Engineer: How does a small protein hold on to a helical surface where charged side chains crowd around a few hydrophobic ones? Charges lose their water when buried, so they need partners. That is the problem at this site on an oxidoreductase from a candidate division KSB1 bacterium.

The target sequence is: MISKSSSSMTLRQLEKNAKAFFDSGYNCAESILTAILEAFAEEIPRDVPRSASAFGGGIGGSHDGPCGALSGGVIAIGYLLGRAQPGENLAAAKAIAAKFQQRHNDFYGTTNCRELLDKFGSQEDDRKCQEMVGKMAGVLARLLQDHGLKMRR

The starting minibinder is: MTLEEKLQNSFDFYYEGTSPLEDLKEEAKIIAEAVDELPESEAIEQIREYGRNGEYDLMASAFADVAEEEL

Co-folded model of the target and the binder:
Amino acid sequence: MISKSSSSMTLRQLEKNAKAFFDSGYNCAESILTAILEAFAEEIPRDVPRSASAFGGGIGGSHDGPCGALSGGVIAIGYLLGRAQPGENLAAAKAIAAKFQQRHNDFYGTTNCRELLDKFGSQEDDRKCQEMVGKMAGVLARLLQDHGLKMRR
Amino acid sequence: MTLEEKLQNSFDFYYEGTSPLEDLKEEAKIIAEAVDELPESEAIEQIREYGRNGEYDLMASAFADVAEEEL
């Protein structure tokens, strides 16, 4: 009921936050990126959704290319674990991104936007896409926690 | 399985499971057993309704909320 003042966010709350971002008008990629960075980044960047905006509906609304939940999550992994310079280590970012894509495949059978929309069929207000955004945000958060990252809020 | 084991199993399945219908049906059986061991509530009844309707993805999602609180 009443959240603990010093407790970090839970996985279920993070999923609800990602769904809420989607419901407020962000696309799939923006929603998961924002939710993950809000939970894990030391400071929440004010314009980070911009880096994901051209994803969503696959790439550019074409419905071709990756699901936005995947692409937005991969951007988040890069932000949290990426490198600033060539030569720096990328092993963790690459391993987590590969696991994240595999989890998406395992659960939905495909990472392709059009194929997912075909599997979902008609959906009221993108509800199945919204549920997928929430679930994949939680999946990524758990992968990040398993790697040793902590939610900061 | 104990109740705690069912709760943990279903919470883990939600994040690490797969979507083939047979796997979802097996998970739904575990959830159904667990909800029968928990106090009645609106959340529990909703989980049962999802199970009756074959909406196993929604059933698992709703139960993950319960599992997180109980664990």
């Amino acid at each position: 009921m009443i959240s603990k003042s010093s407790s970090s966010m839970t996985l279920r709350q993070l999923e609800k936050n990602a769904k809420a971002f989607f419901d407020s008008g962000y696309n799939c990629a923006e929603s998961i990126l924002t939710a993950i960075l809000e939970a894990f980044a030391e400071e929440i960047p004010r314009d980070v959704p911009r880096s994901a905006s051209a994803f969503g509906g696959g790439i550019g609304g074409s419905h071709d290319g990756p699901c936005g939940a995947l692409s937005g999550g991969v951007i988040a992994i890069g932000y949290l674990l990426g490198r600033a310079q060539p030569g720096e280590n990328l092993a963790a970012a690459k391993a987590i991104a590969a696991k994240f894509q595999q989890r998406h495949n395992d659960f939905y059978g495909t990472t392709n936007c059009r194929e997912l929309l075909d599997k979902f069929g008609s959906q009221e207000d993108d509800r199945k896409c919204q549920e997928m955004v929430g679930k994949m945000a939680g999946v990524l958060a758990r992968l990040l926690q398993d790697h040793g990252l902590k939610m900061r809020r | 399985m104990t109740l705690e084991e069912k709760l943990q199993n279903s919470f883990d399945f939600y994040y690490e499971g797969t979507s083939p219908l047979e796997d979802l049906k097996e998970e739904a059986k575990i959830i159904a057993e667990a909800v029968d061991e928990l106090p009645e509530s609106e959340a529990i009844e909703q989980i049962r309704e999802y199970g009756r309707n074959g909406e196993y993805d929604l059933m698992a999602s709703a139960f993950a909320d319960v599992a997180e609180e109980e664990l």

Analyst: Every structure and outcome here is computed, not measured. The binder's first helix sets Phe11, Tyr14 and Tyr15 against the target, with Asp12 pairing with target Arg142. Its fourth helix gathers Ser61, Ala64, Asp65 and Glu68 around target Arg12. Each step mutates the current lead, the best design so far.

Engineer: I'm thinking about tyrosine 14 to leucine with threonine 18 to asparagine in the binder. Worth it?

Analyst: Probably not; predicted binding falls sharply, so we keep the starting design. Binder Tyr14 packs against and hydrogen-bonds to target Glu15, while Thr18, in the following loop, only grazes target Asp106. The variant has no reliable placement. Leucine lacks both ring and hydroxyl, a plausible cost, though the mutations aren't separated.

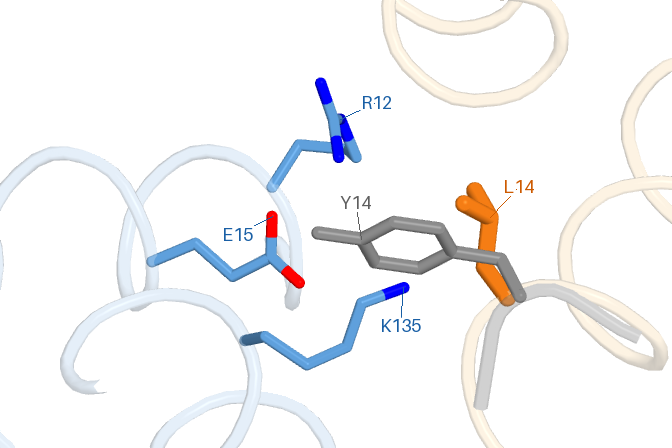
Tyrosine 14 to leucine near target Arg12, Glu15 and Lys135, with the old side chain gray, the new one orange and target residues blue. Each close-up shows one of several predicted models, with close polar atoms joined by dashes; the description keeps to bonds found in a majority of the models.

Engineer: Would proline 20 to lysine bind less well than the current lead?

Analyst: No, it is predicted to bind far better, and becomes the lead. Neither residue at this loop position keeps contact with the target. Elsewhere, binder Glu16 gains packing on target Arg103, while some contacts disappear, including binder Asp65's salt bridge to target Lys16. Removing proline may let the loop settle differently, but the contacts don't explain so large a gain.

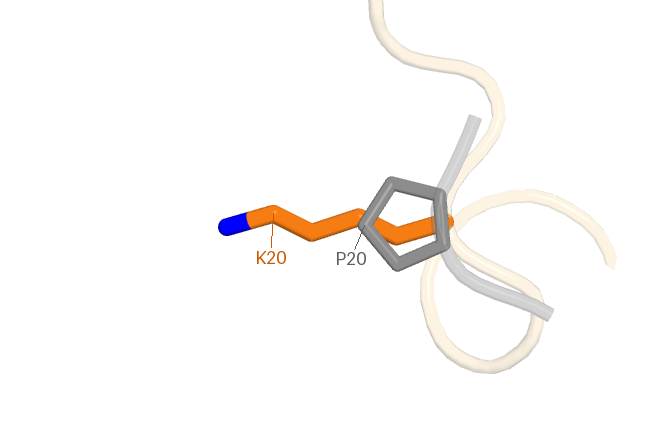
Proline 20 to lysine, with no target residue close enough to draw.

Engineer: What is the expected outcome of phenylalanine 13 to leucine?

Analyst: Binding is likely much weaker, so the lead stands. Phe13, in the first helix, just brushes target Phe107, and leucine makes no lasting contact. That seems too little to explain the drop; perhaps the ring supports the binder's own fold.

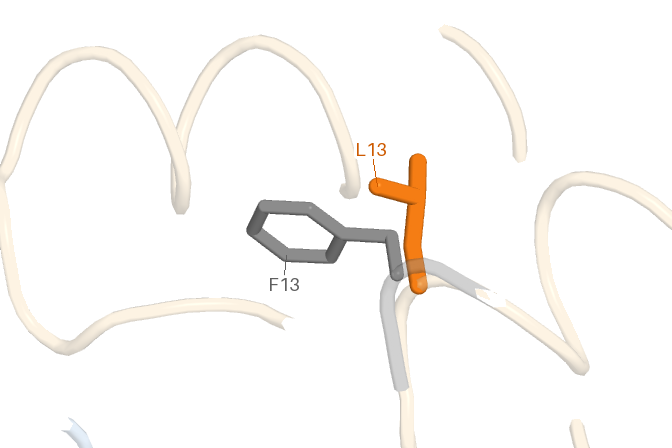
Phenylalanine 13 to leucine, with no target residue in drawing range.

Engineer: Is isoleucine 47 to valine worth making?

Analyst: Not for binding; little change is expected, and Ile47 stays. This third-helix position has no steady target contact with either side chain. Binder Thr18 picks up packing on target Asp106, without evident benefit.

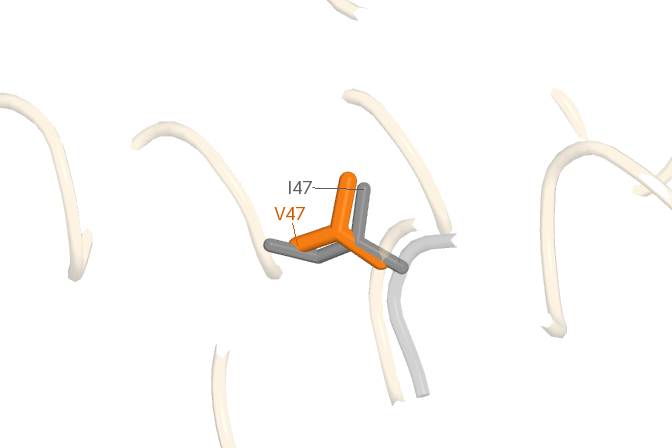
Isoleucine 47 to valine, with no target residue near enough to show.

Engineer: Would phenylalanine 11 to tyrosine plus serine 19 to glutamine weaken binding?

Analyst: Yes, greatly, by prediction, so neither is kept. Binder Phe11 packs against target Leu11, whereas tyrosine only skims Leu11 and Arg142. In the loop, Gln19 still rests on target Phe107 but loses serine's hydrogen bond to its backbone. A hydroxyl may suit the hydrophobic contact poorly, but either mutation could be responsible.

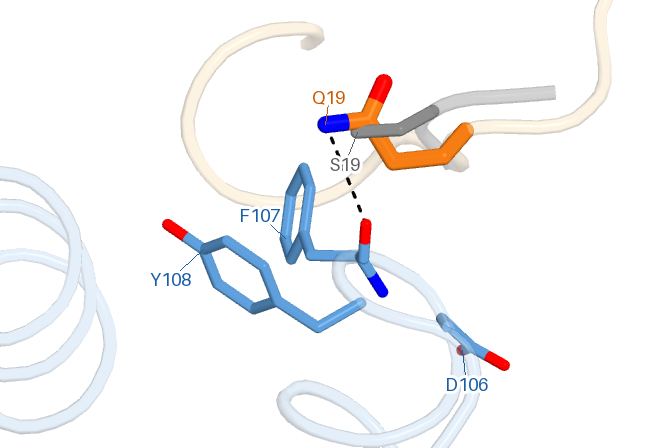
Serine 19 to glutamine beside target Asp106, Phe107 and Tyr108.

Engineer: Give me the outlook for phenylalanine 13 to tyrosine with alanine 64 to leucine.

Analyst: Binding is likely to be severely impaired, and the lead is unchanged. No dependable pose emerges. Binder Ala64 lies against target Arg12, where leucine may be too bulky, but altering Phe13 has already proved costly alone, so the blame is uncertain.

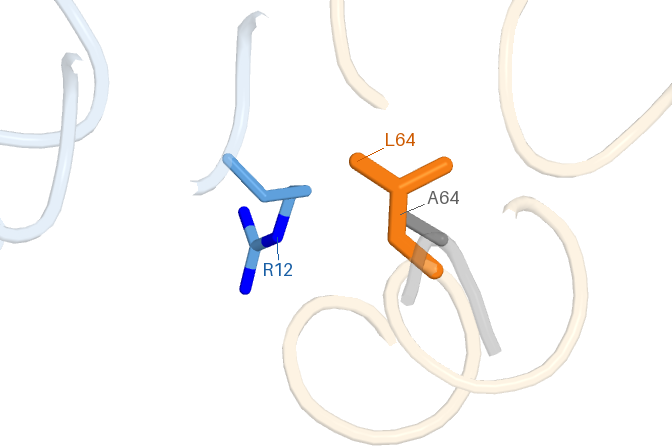
Alanine 64 to leucine beside target Arg12.

Engineer: Should we try aspartate 12 to tyrosine and glutamate 68 to histidine?

Analyst: Probably not; a steep loss of binding is predicted, and we leave both out. Binder Asp12 forms a salt bridge with target Arg142. Glu68 hydrogen-bonds to target Thr10 and the backbone of Leu11 and Arg12, at the start of a helix, where a carboxylate is well suited. With both acids gone, the binder can't be placed confidently.

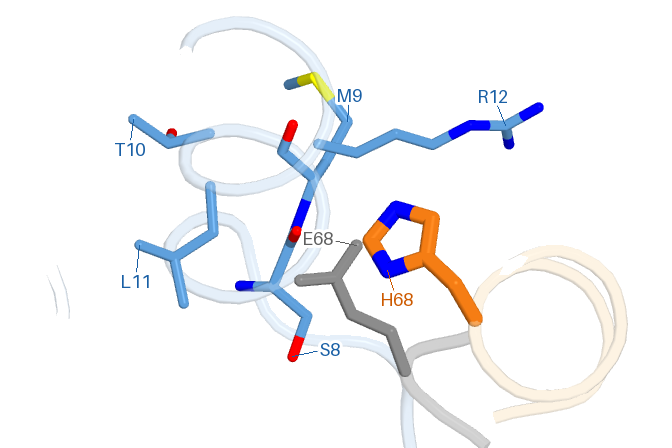
Glutamate 68 to histidine near target Thr10, Leu11 and Arg12.

Engineer: Would glutamate 4 to glutamine, serine 19 to glycine and glutamate 70 to asparagine bind less well together?

Analyst: No, modelled binding improves, and all three enter the lead. Binder position 19 trades its contacts with target Phe107 for a backbone-to-backbone hydrogen bond with Asp106, perhaps helped by glycine's flexibility. The other mutations remove negative charges that have no steady target contact. None can take the credit individually.

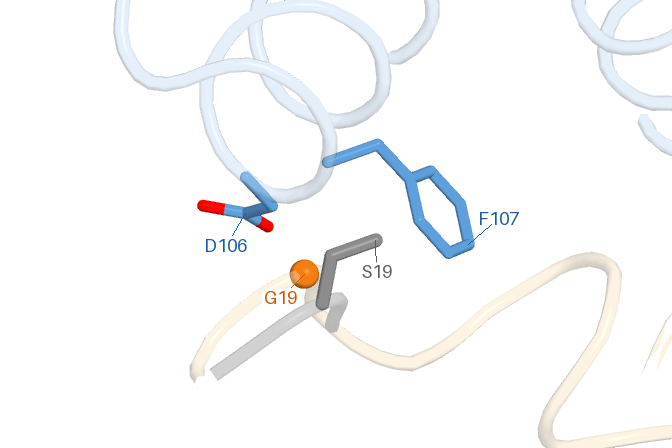
Serine 19 to glycine beside target Asp106 and Phe107.

Engineer: What is expected from tyrosine 15 to isoleucine?

Analyst: Likely far weaker binding, so Tyr15 stays. It packs against target Leu11, Glu15, Gly138, Val139 and Arg142, and hydrogen-bonds to Glu15. With isoleucine there is no credible pose. A shorter, branched side chain presumably can't span that surface, and it has no hydroxyl for the glutamate.

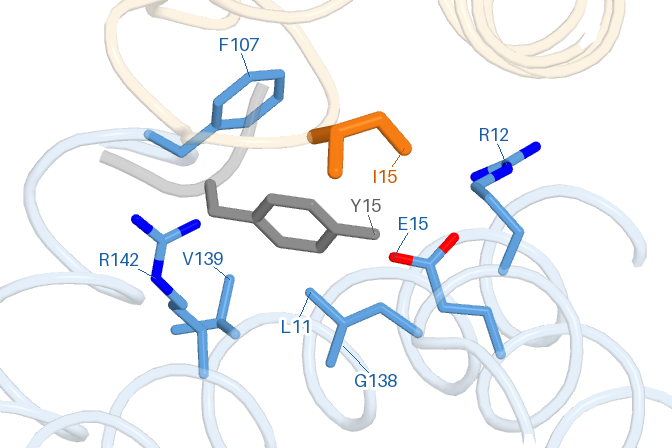
Tyrosine 15 to isoleucine among target Leu11, Glu15, Gly138, Val139 and Arg142.

Engineer: How about tyrosine 14 to histidine with tyrosine 15 to tryptophan?

Analyst: Probably not worth it; predicted binding drops heavily, and the lead holds. Binder Tyr14 now hydrogen-bonds to target Arg12 and Glu15 and packs on Arg12 and Lys135, next to Tyr15's broad contact. The variant finds no convincing placement. Both replacements are aromatic, which suggests that size and hydroxyl position matter at one or both sites.

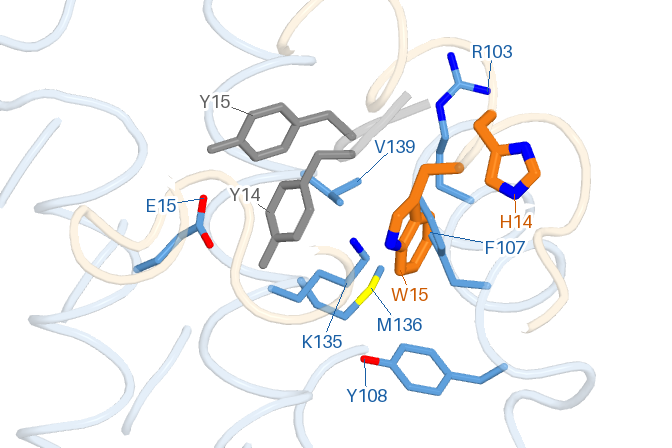
Tyrosine 14 to histidine and tyrosine 15 to tryptophan, laid onto the earlier pose near target Glu15, Phe107, Lys135 and Val139.

Engineer: Would glutamate 16 to lysine with serine 61 to glycine bind less well?

Analyst: Yes, much less well in the prediction, so both are dropped. Binder Glu16 packs on target Arg103 and pairs with Arg142, although it lies near Asp146. Ser61 hydrogen-bonds to target Arg12. The variant's pose is unreliable. Lysine could be repelled by the arginines, and glycine could loosen the fourth helix.

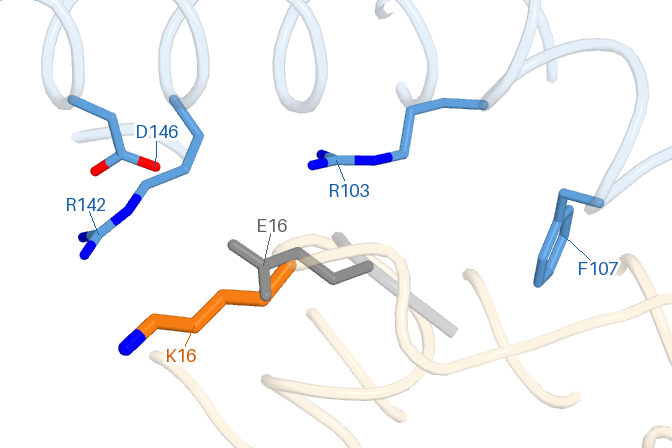
Glutamate 16 to lysine near target Arg103, Phe107, Arg142 and Asp146.

Engineer: What is the forecast for glycine 19 to serine, alanine 32 to glutamate and serine 61 to aspartate?

Analyst: Binding is likely comparable, and the lead stays put. Binder Ser19 regains target Phe107 in place of the backbone bond to Asp106. Asp61 gains a salt bridge to target Arg12 but sits near the like-charged Glu15. Position 32, in the second helix, has no steady contact either way. The effects may cancel, or each may be small.

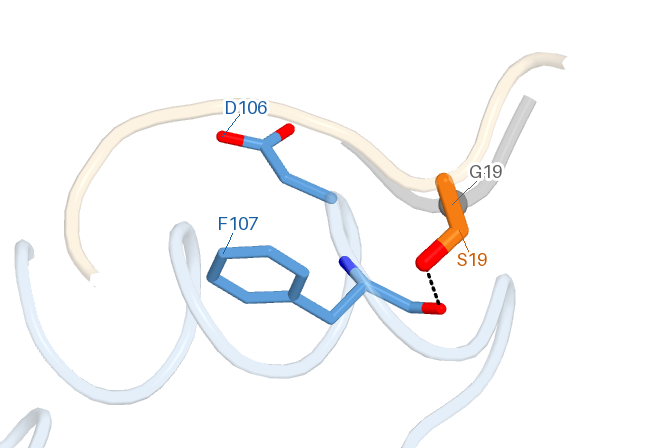
Glycine 19 to serine beside target Asp106 and Phe107.

Engineer: Is tyrosine 14 to arginine with tyrosine 15 to tryptophan worthwhile?

Analyst: Probably not; a large fall in binding is predicted, so the tyrosines remain. Their packing and hydrogen bonds around target Glu15 give way to no trustworthy pose. Arginine might pair with that glutamate, but it would also neighbor target Arg12 and Lys135. Tryptophan accompanies it, as it does histidine, so neither can be judged alone.

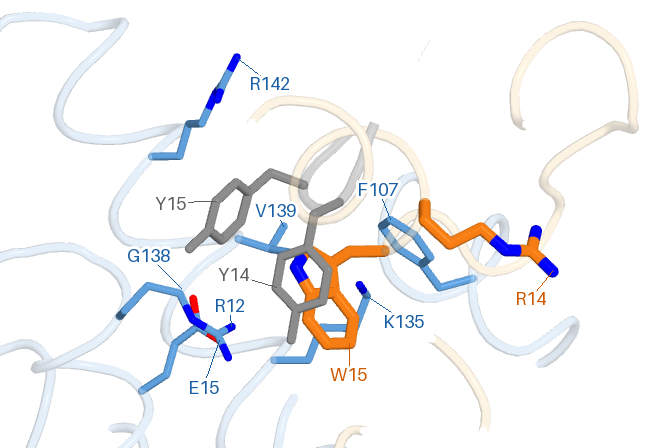
Tyrosine 14 to arginine and tyrosine 15 to tryptophan, laid onto the earlier pose near target Arg12, Glu15, Lys135 and Arg142.

Engineer: Would leucine 58 to lysine with serine 61 to aspartate reduce binding?

Analyst: No, computed binding is better, and this becomes the lead. Binder Asp61 turns serine's side-chain hydrogen bond with target Arg12 into a salt bridge, despite nearby target Glu15 and Glu131. Position 58, also in the fourth helix, has no steady contact, while Thr18 gains packing on target Asp106. Asp61 brings no net gain in its earlier combination, so its companions may matter.

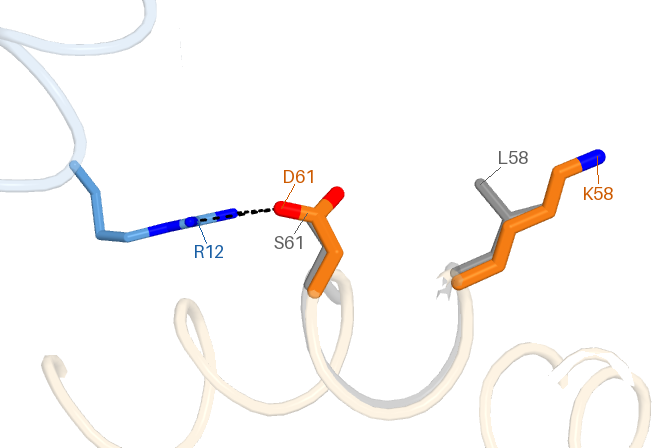
Serine 61 to aspartate and leucine 58 to lysine, with target Arg12.

Engineer: What should I expect from threonine 18 to glutamine and alanine 64 to glutamate?

Analyst: Likely much poorer binding, so we keep neither. Binder Thr18 rests on target Asp106 and Ala64 on Arg12, and the variant has no reliable pose. Glutamate beside arginine sounds attractive, but there may be no room, or it may repel the binder's neighboring acids. Glutamine could also be at fault.

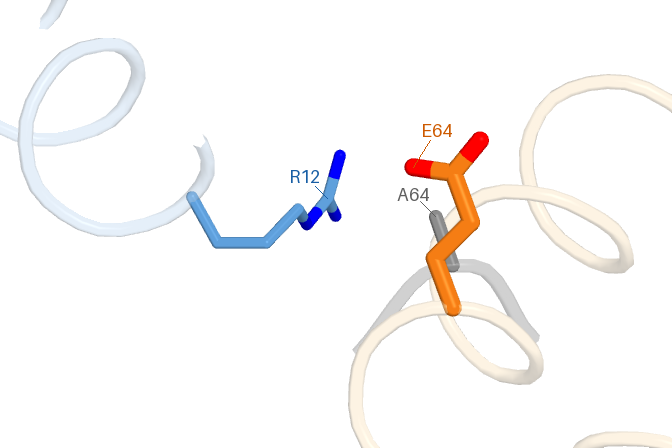
Alanine 64 to glutamate, laid onto the earlier pose beside target Arg12.

Engineer: I'm considering aspartate 65 to glutamate with glutamate 68 to alanine. Worth it?

Analyst: Probably not; predicted binding declines sharply, and the lead stands. Binder Glu65 preserves the salt bridge to target Arg12. Ala68 still touches Arg12 but loses the hydrogen bonds to target Thr10 and the adjoining backbone, and binder Asp61 shifts from target Arg12 to Lys135. Losing Glu68's hydrogen bonds seems the likelier cause, though it isn't isolated.

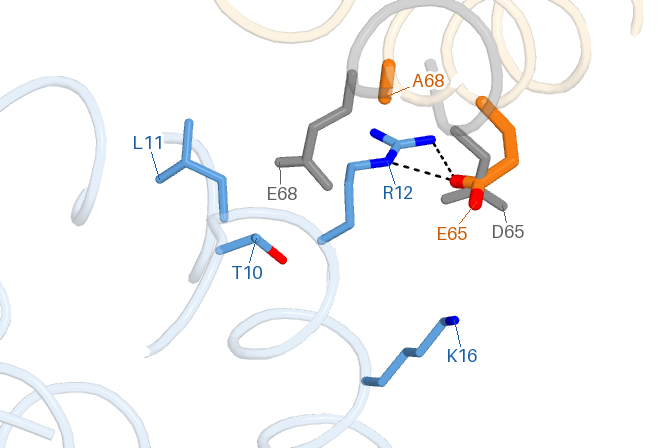
Glutamate 68 to alanine and aspartate 65 to glutamate near target Thr10, Leu11, Arg12 and Lys16.

Engineer: Would threonine 18 to serine with alanine 60 to valine bind less well?

Analyst: No, it is expected to bind better, and both join the lead. Binder Ser18 only grazes target Asp106 and Phe107, where threonine packs on Asp106. Position 60, in the fourth helix, makes no steady contact before or after. Binder Tyr14 regains packing on target Glu15, hinting at a subtle reseating, but the contacts don't settle the cause.

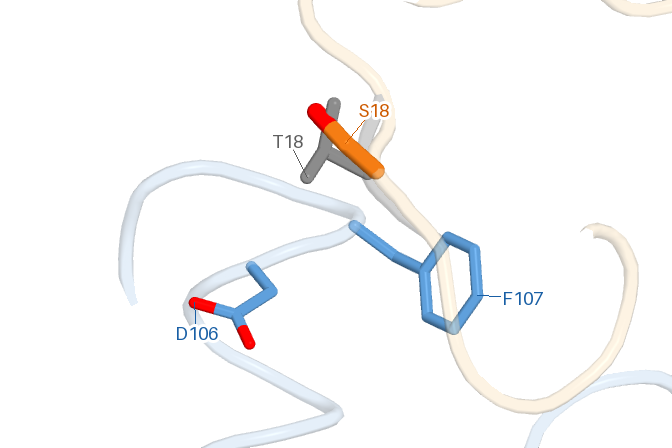
Threonine 18 to serine beside target Asp106 and Phe107.

Engineer: What is the outlook for tyrosine 15 to isoleucine, glutamate 16 to aspartate and alanine 64 to glutamate?

Analyst: Binding is likely far worse, and none is adopted. No confident placement emerges. Binder Tyr15's broad packing is at stake, along with Glu16's reach to target Arg142 and Ala64's fit against Arg12. Isoleucine is damaging alone, so this says little about the other two.

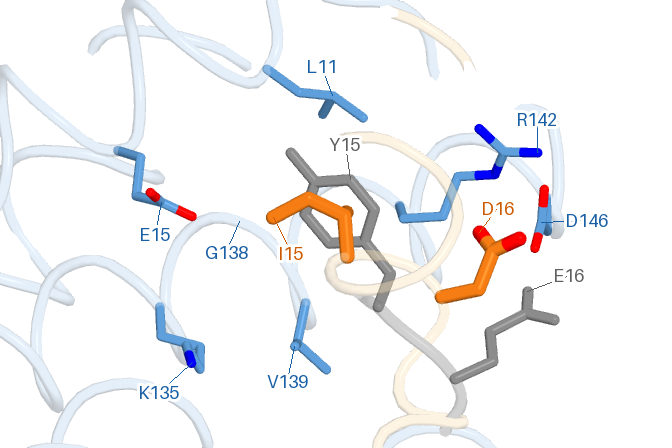
Tyrosine 15 to isoleucine and glutamate 16 to aspartate near target Leu11, Glu15, Arg142 and Asp146.

Engineer: Which design comes out best overall?

Analyst: The lead with Gln4, Ser18, Gly19, Lys20, Lys58, Val60, Asp61 and Asn70. It has a confidently modelled interface and far better predicted binding than the start.

Its sequence is: MTLQEKLQNSFDFYYEGSGKLEDLKEEAKIIAEAVDELPESEAIEQIREYGRNGEYDKMVDAFADVAEENL

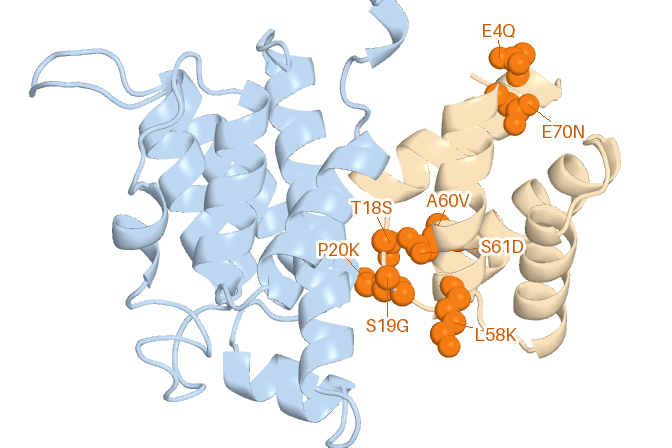
The final complex, with the target pale blue, the binder pale orange and side chains that differ from the start as orange spheres.

Engineer: So what does this target want from a binder?

Analyst: The predictions favor aromatics in the first helix, flanked by acids. Binder Tyr15 covers the patch around target Leu11 and Val139, and both it and Tyr14 hydrogen-bond to target Glu15. Phe11 adds hydrophobic packing, Phe13 matters despite scant contact, and Asp12 and Glu16 pair with target Arg142.

In the fourth helix, they favor binder Asp61 and Asp65 against target Arg12, a small Ala64, and Glu68 bonding to target Thr10 and the nearby backbone. In the loop, they favor small residues at 18 and 19, and lysine over proline at 20.

They weigh against replacing those aromatics, removing the interface acids or enlarging position 64. The single-mutation evidence is for Phe13, Tyr15 and Lys20; the other preferences are inferred from contacts and combined mutations.